# Substitutions in an antibody Fv against a helix-turn-helix regulator

The target was a helix-turn-helix transcriptional regulator from Verrucomicrobiales.

Target sequence: MTAAQNIIGPKIKAIRRDKGLTQSDLAARCQLLGWDIGENGITKIETQIRCVVDAELLCLAQALHVFPQELLPDPSVMKKTLKQHYAKRDGS

Starting Fv (heavy chain H: and light chain L:, each numbered sequentially): VH: EVQLVESGGGVVQPGGSLRLSCVASGFTLSNYRMNWVRQAPGKGLEWVAFVGRDGSIKYYAESVRGRFTISRDDSKNTVFLQMDSLRPEDTAIYYCAKEPELSAKTPFAGYFDHWGQGTLVTVSS VL: QSALTQPASVSGSPGQSITISCTGTSSDGGKIRYISWYRQHPGEAPKAIIFDVSIRASGISNRFSGSKFGNTASLTISGLQAEDEADYYCAAQLPNSRVLFGGGTKVTVL

Here is the predicted structure of the unmutated complex.
């Protein structure tokens, strides 16, 4: 099992679905904001197999009409993610 | 035609409980995010509670958190507000409010496009 | 957190234009980006007029326009008519689908 490459994917999926948007809809909104990402890119972010840089996080928040902090998970996810990240690097 | 009809209001003593219902017609409730908004007599509007489309996401105004519970039963096209530990300051007309449906090309719509007629809750001894 | 600040009342004569302001505090200023406006006639439920700062709701006259500058949103009613006499509320979306209403403005048509 591969460690998660981002911590925001589950929140993006939940918010997107709650707003009734498809992954294609979200991709289209991001493209209107100047980020040429496709539906497959949204899928990779939501399933946490793609990294997300800070500018991409801001674009996603704007595309979903939410504040950036709404995309961040509970602090417990941060602790788990950091531990897994550094354990992987130490083991390589 | 979109309609929201609230019921369950009434007079209750402080510390009592009431359950409000909001019956939707003219649309499929499960596609929409729903809210309760209240208005004390002669006062302004105050947002009370939010429930997301599948019912798993819920948020509350701080003034009611821990005392009120929003829920939905999409099979009955109905939204509920369970109000416990009622206080005199909870006296208000309670409105059910619908958010619009979104799509990739629809402008952002975090607003309340349809409201019910409201149901009056009076909390007094 | 207090409501958004609106004037308590605004008045105008028929045919004139009026503007209702809606101001967040500095602590709320960064959050006043998703603004909607509602009109409420006496004894009635509120009705949406403007959303997303400047977009008119369905069926709303182009006499109604919305704008935002800095931490203040504005609703302008041009060609004022008797039917515009009502209470008007702004609302801001806050994080986690919370909503903050302004205190309301009573519009009087002289």
């Amino acid at each position: 099992m591969t460690a998660a490459q981002n911590i925001i994917g589950p929140k993006i999926k939940a918010i997107r679905r709650d707003k009734g948007l498809t992954q294609s809809d979200l991709a289209a909104r991001c493209q209107l904001l100047g980020w040429d990402i496709g539906e497959n890119g949204i899928t990779k972010i939501e399933t946490q197999i793609r990294c997300v840089v800070d500018a991409e996080l801001l674009c996603l928040a704007q595309a979903l009409h939410v504040f950036p902090q709404e995309l961040l998970p509970d602090p417990s996810v941060m602790k788990k993610t950091l531990k897994q990240h550094y354990a992987k690097r130490d083991g390589s | 035609e979109v309609q929201l009809v609230e019921s369950g209001g009434g007079v209750v003593q402080p510390g009592g409980s009431l359950r409000l219902s909001c019956v939707a017609s003219g649309f499929t409730l499960s596609n929409y995010r729903m809210n309760w908004v209240r208005q004390a007599p002669g006062k302004g509007l105050e947002w009370v509670a939010f429930v997301g489309r599948d019912g798993s996401i819920k948020y509350y105004a701080e003034s009611v958190r821990g005392r009120f519970t929003i829920s939905r039963d999409d099979s009955k096209n109905t939204v509920f507000l369970q109000m416990d530990s009622l206080r005199p300051e909870d006296t208000a007309i309670y409105y059910c409010a619908k958010e619009p449906e979104l799509s990739a090309k629809t402008p952002f719509a975090g607003y309340f496009d349809h409201w019910g007629q409201g149901t009056l809750v009076t909390v007094s001894s | 957190q207090s409501a958004l600040t609106q004037p308590a009342s605004v008045s105008g004569s028929p045919g004139q234009s009026i503007t209702i302001s809606c101001t967040g505090t500095s602590s709320d200023g960064g959050k006043i980006r998703y603004i909607s406006w509602y009109r409420q006639h006496p004894g009635e439920a509120p009705k949406a007029i403007i959303f997303d700062v400047s977009i008119r709701a369905s069926g709303i006259s182009n006499r109604f326009s919305g704008s935002k500058f800095g931490n203040t949103a504005s609703l302008t009613i041009s060609g004022l008519q008797a039917e515009d006499e009502a209470d008007y509320y702004c609302a801001a979306q806050l994080p986690n689908s919370r909503v903050l209403f302004g205190g309301g403005t009573k519009v009087t048509v002289l």

All structures, and the effect of every substitution, were predicted by computation rather than measured.

## Step 1. L:p.Tyr34Arg

L:Tyr34 in CDR-L1, which rested against target His65 and Phe67, was replaced with arginine. The variant came out far behind the starting design in the prediction. It could not be placed reliably on the target. A flexible, positive side chain may have been a poor partner for those two rings.

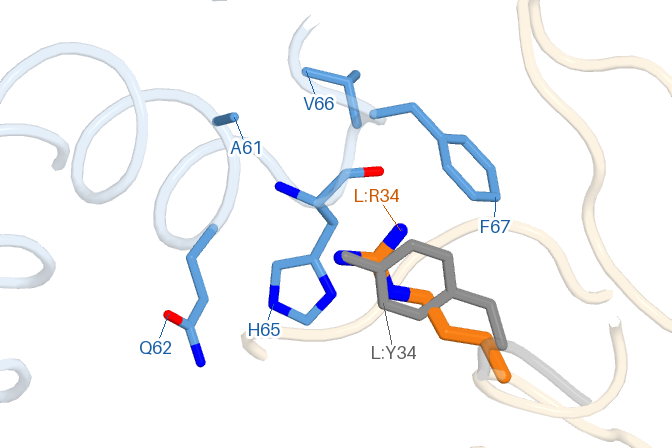
L:p.Tyr34Arg is shown with the old side chain in gray, the new one in orange and target residues, including His65 and Phe67, in blue. In every panel, a dashed line is a polar contact in that particular model; the text goes by what most predictions agree on, which may be fewer bonds.

## Step 2. H:p.Thr106Gln, L:p.Tyr34Phe, L:p.Asn96Val

H:Thr106 grazed target Arg29, L:Tyr34 lay against target His65 and Phe67, and the backbone of L:Asn96 hydrogen-bonded to target Glu70. Changing them to glutamine, phenylalanine and valine gave a much poorer predicted binder than the start. No dependable binding mode emerged. Phenylalanine only removed a hydroxyl, but its effect could not be separated from the other two.

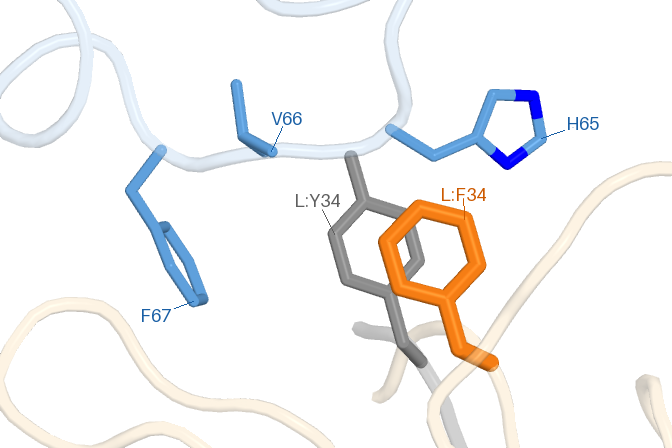
L:p.Tyr34Phe is shown beside target His65, Val66 and Phe67.

## Step 3. H:p.Arg33Val, L:p.Tyr34Trp, L:p.Pro95Asp

Valine replaced H:Arg33, which formed a salt bridge with target Asp18 and touched Lys19. Tryptophan replaced L:Tyr34 beside target His65 and Phe67, and aspartate replaced L:Pro95, which met target Phe67 and Glu70. In the prediction, this design fell far behind the start. Its placement was uncertain. Losing the salt bridge, enlarging the ring or putting an acid near target Glu70 could each have contributed.

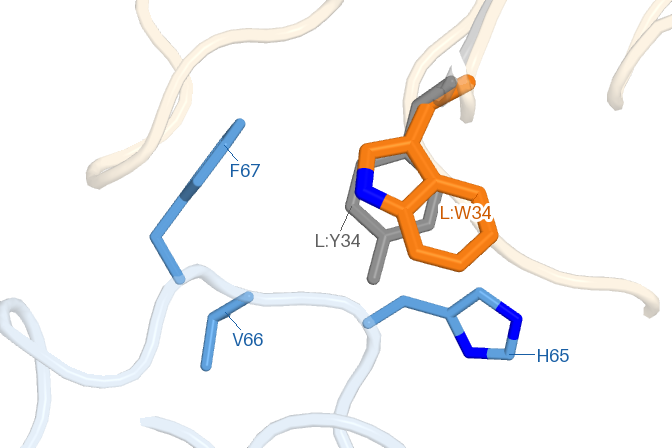
L:p.Tyr34Trp is laid onto the earlier design's pose, with target His65, Val66 and Phe67.

## Step 4. H:p.Phe50Arg

H:Phe50 in CDR-H2, only lightly in contact with target Asp18, became arginine. The result was a far poorer predicted binder, so the starting design remained the current lead. There was no trustworthy pose to inspect. Although arginine can pair with aspartate, the phenyl ring may have been needed to support the Fv's own loops.

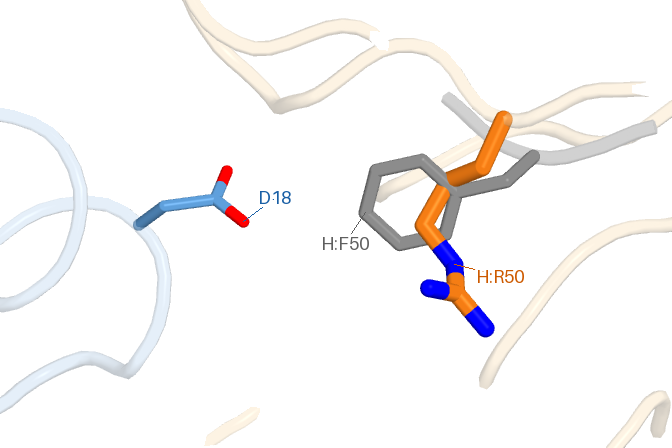
H:p.Phe50Arg is shown near target Asp18.

## Step 5. H:p.Ser103Gly

Glycine replaced H:Ser103 in CDR-H3, whose backbone hydrogen-bonded to target Arg29. This design came out ahead in the prediction and became the current lead.

H:Gly103 only brushed target Lys19, Leu21 and Arg29, but the Fv shifted. In CDR-H2, H:Arg53 gained a hydrogen bond to the backbone of target Asp18, H:Ile57 reached target Ile15, and H:Tyr59 hydrogen-bonded to target Glu70. H:Arg33 stopped pressing against target Lys19, while target Glu70 lost its packing with L:Pro95 and its hydrogen bond to the L:Asn96 backbone. Glycine allows backbone angles that other residues disfavor, so it probably helped by letting the Fv settle differently.

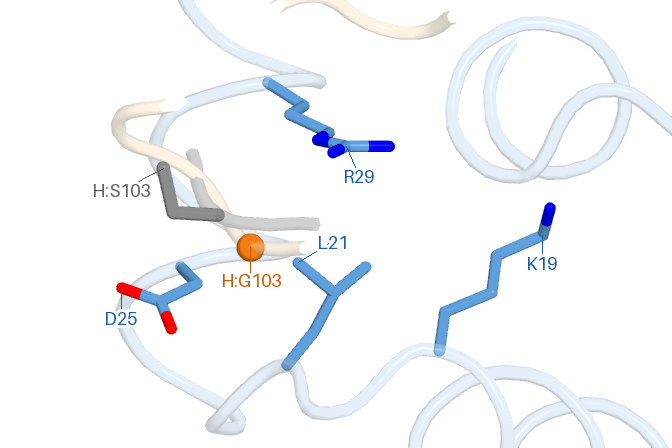
H:p.Ser103Gly is shown with target Lys19, Leu21, Asp25 and Arg29.

## Step 6. H:p.Tyr59Asn

H:Tyr59, which lay against target Glu70 and hydrogen-bonded to it, was changed to asparagine. The variant was a poorer predicted binder than the current lead.

H:Asn59 made no lasting contact, probably because it was too short to reach the carboxylate. The pose moved, and the backbones of H:Gly103 and H:Pro107 gained hydrogen bonds to target Lys19 and His65, respectively. L:Pro95 traded target His65 for Gln69, and H:Arg53 lost its bonds to the target backbone at Arg17 and Asp18. The new contacts apparently did not make up for the losses.

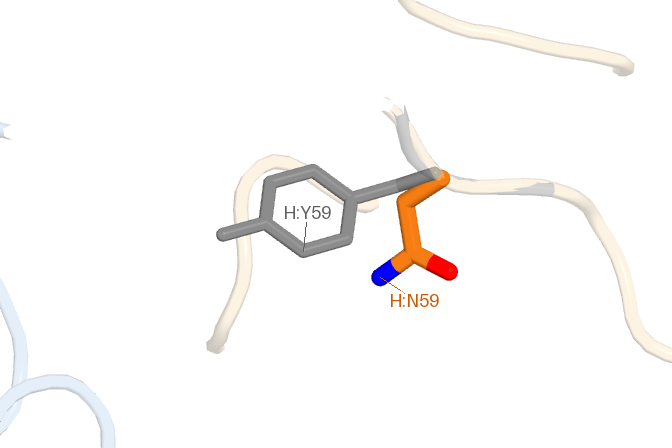
H:p.Tyr59Asn is shown with the old binder laid onto the new pose and no target residue near enough to draw.

## Step 7. H:p.Gly103Met, H:p.Ala104Lys, L:p.Asn96Arg

H:Gly103 skimmed target Lys19, Leu21 and Arg29, and H:Ala104 sat against target Asp25. L:Asn96 hydrogen-bonded to the target backbone at His65 and Phe67 and touched Val66 and Glu70. With methionine, lysine and arginine in their places, the design came out far behind the current lead in the prediction. No reliable complex was obtained. All three residues grew, so crowding was plausible, as was loss of the asparagine's hydrogen bonding.

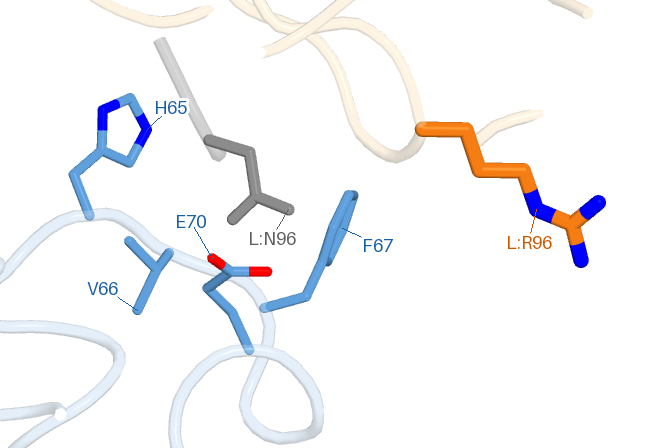
L:p.Asn96Arg is laid onto the earlier design's pose, with target His65, Val66, Phe67 and Glu70.

## Step 8. H:p.Phe108Leu, H:p.Ala109Ser, L:p.Gln93Asp

H:Phe108 had marginal contact with target Lys19 and His65, H:Ala109 had no consistent partner, and L:Gln93 just reached target His65. Substituting leucine, serine and aspartate produced a better predicted binder, and all three were carried forward in the current lead.

L:Asp93 lay against target His65 and hydrogen-bonded to it, while L:Tyr34 lost its packing there. Neither new heavy-chain residue engaged the target steadily. A carboxylate is a good acceptor for a histidine ring NH, which may explain the gain, but no variant tested that substitution alone.

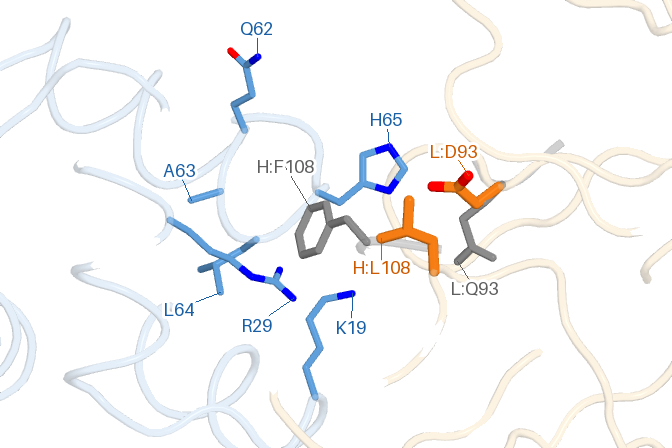
H:p.Phe108Leu and L:p.Gln93Asp are shown with target residues including Lys19, Arg29 and His65.

## Step 9. H:p.Pro107Gln

H:Pro107 in CDR-H3, which had no persistent target contact, became glutamine. The prediction put the variant about level with the current lead, which was retained. The glutamine only grazed target Arg29, suggesting that neither side chain contributed much to the interface.

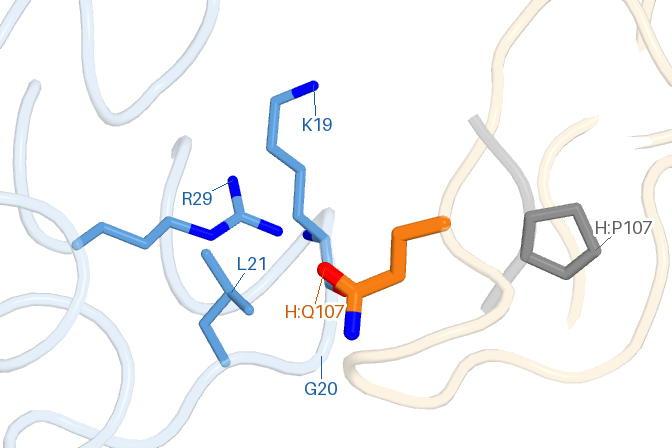
H:p.Pro107Gln is shown with target Lys19, Gly20, Leu21 and Arg29, the old binder laid onto the new pose.

## Step 10. L:p.Ser97Tyr

Tyrosine replaced L:Ser97 in CDR-L3, which lightly touched target Lys19 and His65. This was a much poorer predicted binder than the current lead.

L:Tyr97 lay against target Ile15, Asp18 and Lys19 and hydrogen-bonded to Asp18, and L:Asn96 gained packing against target Phe67. These added contacts did not explain the result. One possibility was that the ring crowded a patch already used by the heavy chain.

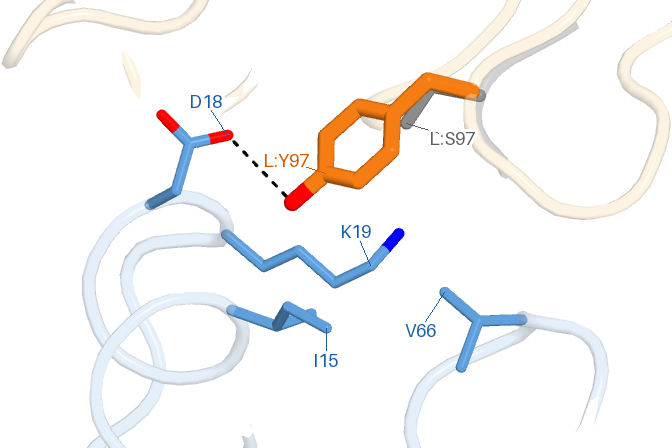
L:p.Ser97Tyr is shown with target Ile15, Asp18, Lys19 and Val66.

## Step 11. L:p.Pro95Leu

L:Pro95, nestled against target His65, Val66 and Phe67, was changed to leucine. The design landed far behind the current lead in the prediction. Its position on the target was unresolved. Since leucine is also nonpolar, proline's compact shape or its restraint on the CDR-L3 backbone probably mattered more than hydrophobicity.

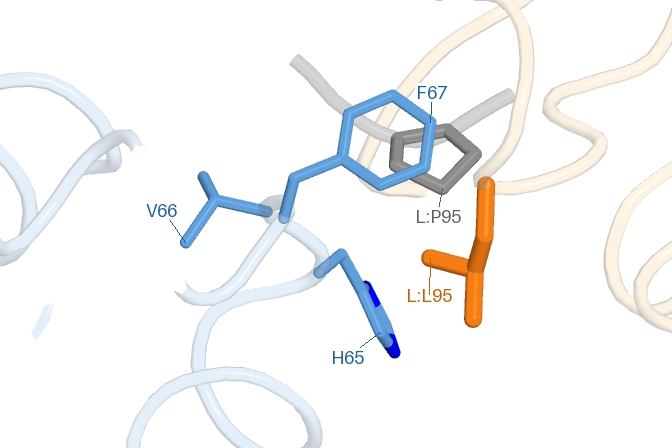
L:p.Pro95Leu is shown beside target His65, Val66 and Phe67.

## Step 12. H:p.Ile57Phe, H:p.Glu101Pro, L:p.Ser97Tyr

H:Ile57 rested on the target helix at Ala14, Ile15 and Asp18. H:Glu101 had no stable target contact, and L:Ser97 brushed target Lys19 and His65. Phenylalanine, proline and tyrosine at these sites made a far poorer predicted binder than the current lead. No credible pose resulted. The tyrosine had been damaging alone, so little could be concluded about the other two.

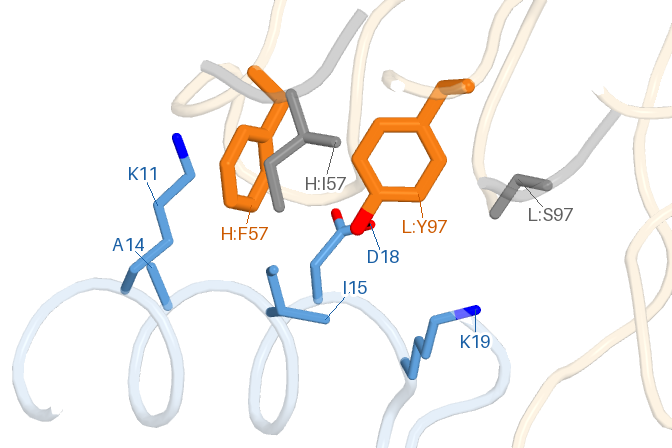
H:p.Ile57Phe and L:p.Ser97Tyr are shown with target Lys11, Ala14, Ile15, Asp18 and Lys19.

## Step 13. H:p.Leu29Phe, H:p.Ile57Phe, L:p.Ser97Tyr

Phenylalanine replaced both H:Leu29 in CDR-H1, which had no regular target partner, and H:Ile57 on the target helix. L:Ser97, near target Lys19 and His65, became tyrosine. The prediction left this combination far behind the current lead. It could not be positioned with confidence, and the CDR-H1 substitution evidently did not offset the likely cost of the tyrosine.

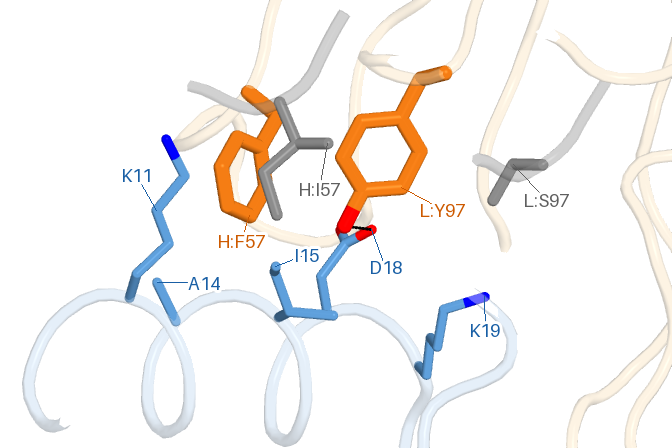
Target Ala14, Ile15, Asp18 and Lys19 are among the residues drawn around H:p.Ile57Phe and L:p.Ser97Tyr.

## Step 14. H:p.Asn31Lys, H:p.Ile57Phe, L:p.Ser97Tyr

The same substitutions at H:Ile57 and L:Ser97, beside the target helix, were combined with lysine at H:Asn31, a CDR-H1 residue without sustained target contact. This too was a much poorer predicted binder than the current lead. Its binding mode was unclear. The two new rings may have competed for space around target Ile15 and Asp18, though H:Phe57 was never tested alone.

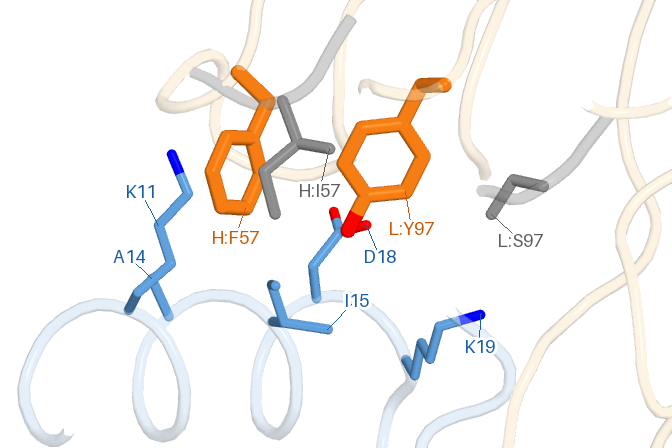
H:p.Ile57Phe and L:p.Ser97Tyr appear beside target Lys11, Ala14, Ile15, Asp18 and Lys19.

## Step 15. H:p.Glu99Leu, L:p.Gly30Glu, L:p.Ser97Tyr

H:Glu99 in CDR-H3 and L:Gly30 in CDR-L1, neither steadily touching the target, became leucine and glutamate. Tyrosine replaced L:Ser97 at the edge of target Lys19 and His65. Against the current lead, the variant came out far behind in the prediction. It yielded no dependable contacts. The tyrosine could have accounted for this, although altered loop shapes were also possible.

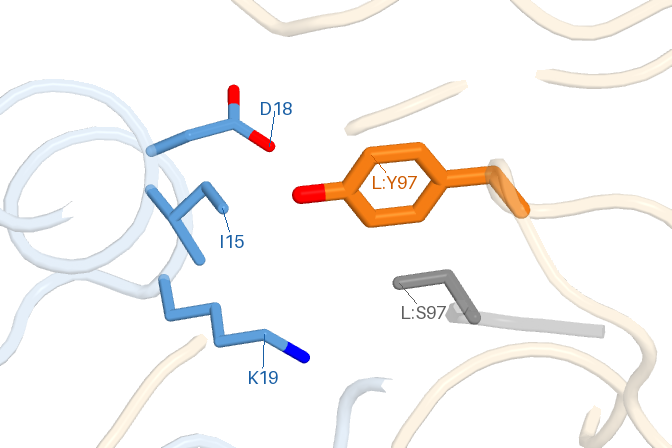
L:p.Ser97Tyr is shown with target Ile15, Asp18 and Lys19.

## Step 16. H:p.Arg33Pro, L:p.Asp93Ser, L:p.Leu94Phe

H:Arg33 held the salt bridge to target Asp18, L:Asp93 hydrogen-bonded to target His65, and L:Leu94 skimmed that histidine. Their replacement with proline, serine and phenylalanine gave a far poorer predicted binder than the current lead. The complex was too uncertain to interpret. Proline could not keep the salt bridge and serine lacked the carboxylate, so both chains may have lost an anchor.

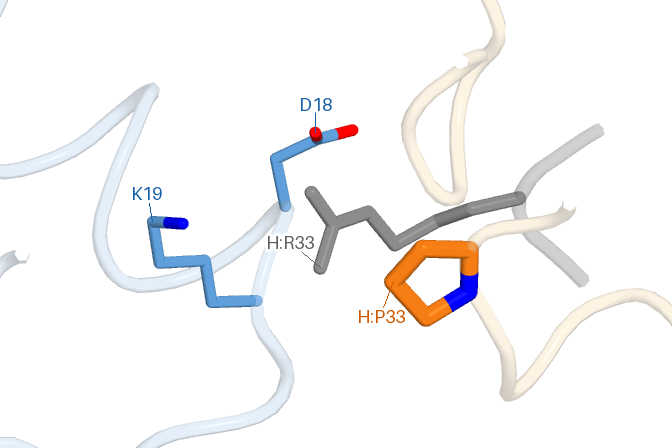
H:p.Arg33Pro is shown near target Asp18 and Lys19.

## Step 17. H:p.Arg53Lys, H:p.Ile57Met, L:p.Arg98Asn

Lysine replaced H:Arg53, whose side chain hydrogen-bonded to the target backbone at Arg17 and Asp18. Methionine replaced H:Ile57 against target Ala14, Ile15 and Asp18, and asparagine replaced L:Arg98 against target Phe67. In the prediction, the design fell far behind the current lead.

H:Met57 kept the same partners, but H:Lys53 retained only the bond from its own backbone to target Asp18. L:Asn98 made no steady contact, and H:Leu102 lost its packing against target Lys19. Lysine preserved the charge without arginine's spread of hydrogen-bond donors, which may have mattered, though the substitutions were not separated.

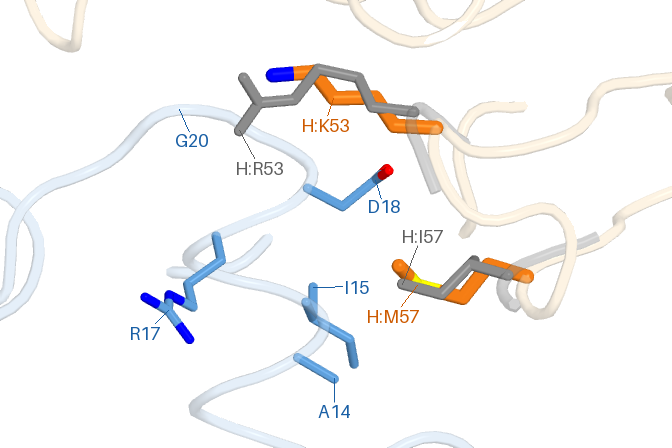
H:p.Ile57Met and H:p.Arg53Lys are shown with target Ala14, Ile15, Arg17, Asp18 and Gly20.

## The resulting design and the target's preferences

The best design came from step 8 and carried H:p.Ser103Gly, H:p.Phe108Leu, H:p.Ala109Ser and L:p.Gln93Asp. It was a far better predicted binder than the start, and its interface was modelled with moderate confidence.

Final Fv: VH: EVQLVESGGGVVQPGGSLRLSCVASGFTLSNYRMNWVRQAPGKGLEWVAFVGRDGSIKYYAESVRGRFTISRDDSKNTVFLQMDSLRPEDTAIYYCAKEPELGAKTPLSGYFDHWGQGTLVTVSS VL: QSALTQPASVSGSPGQSITISCTGTSSDGGKIRYISWYRQHPGEAPKAIIFDVSIRASGISNRFSGSKFGNTASLTISGLQAEDEADYYCAADLPNSRVLFGGGTKVTVL

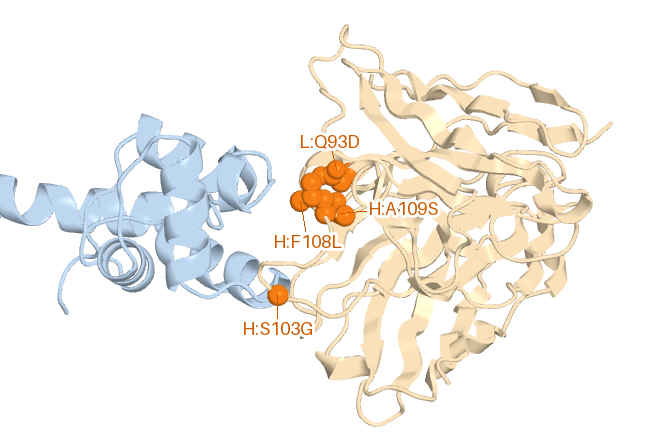
The whole final complex is shown with the target in pale blue, the binder in pale orange and side chains that differ from the start as orange spheres.

The predictions favored a binder that held two target patches together. Around the helix bearing target Asp18, H:Arg33 supplied a salt bridge and H:Arg53 supplied donors to the target backbone. Aliphatic side chains flanked them, with H:Ile57 on target Ala14 and Ile15, and H:Leu102 on target Lys19 and Gly20. The arginines and isoleucine were changed only in combinations and the leucine not at all, so their individual importance remained an inference.

From target His65 to Glu70, the favored arrangement had an acceptor for the histidine at L:Asp93, a compact ring at L:Pro95, backbone-binding L:Asn96, and L:Arg98 against target Phe67. H:Tyr59 provided a donor long enough to reach target Glu70. In CDR-H3, glycine was preferred to serine at position 103, perhaps for its flexibility.

Single substitutions argued against arginine in place of L:Tyr34 or H:Phe50, asparagine in place of H:Tyr59, leucine in place of L:Pro95, and tyrosine in place of the small L:Ser97. That tyrosine showed that adding contacts did not necessarily improve predicted binding.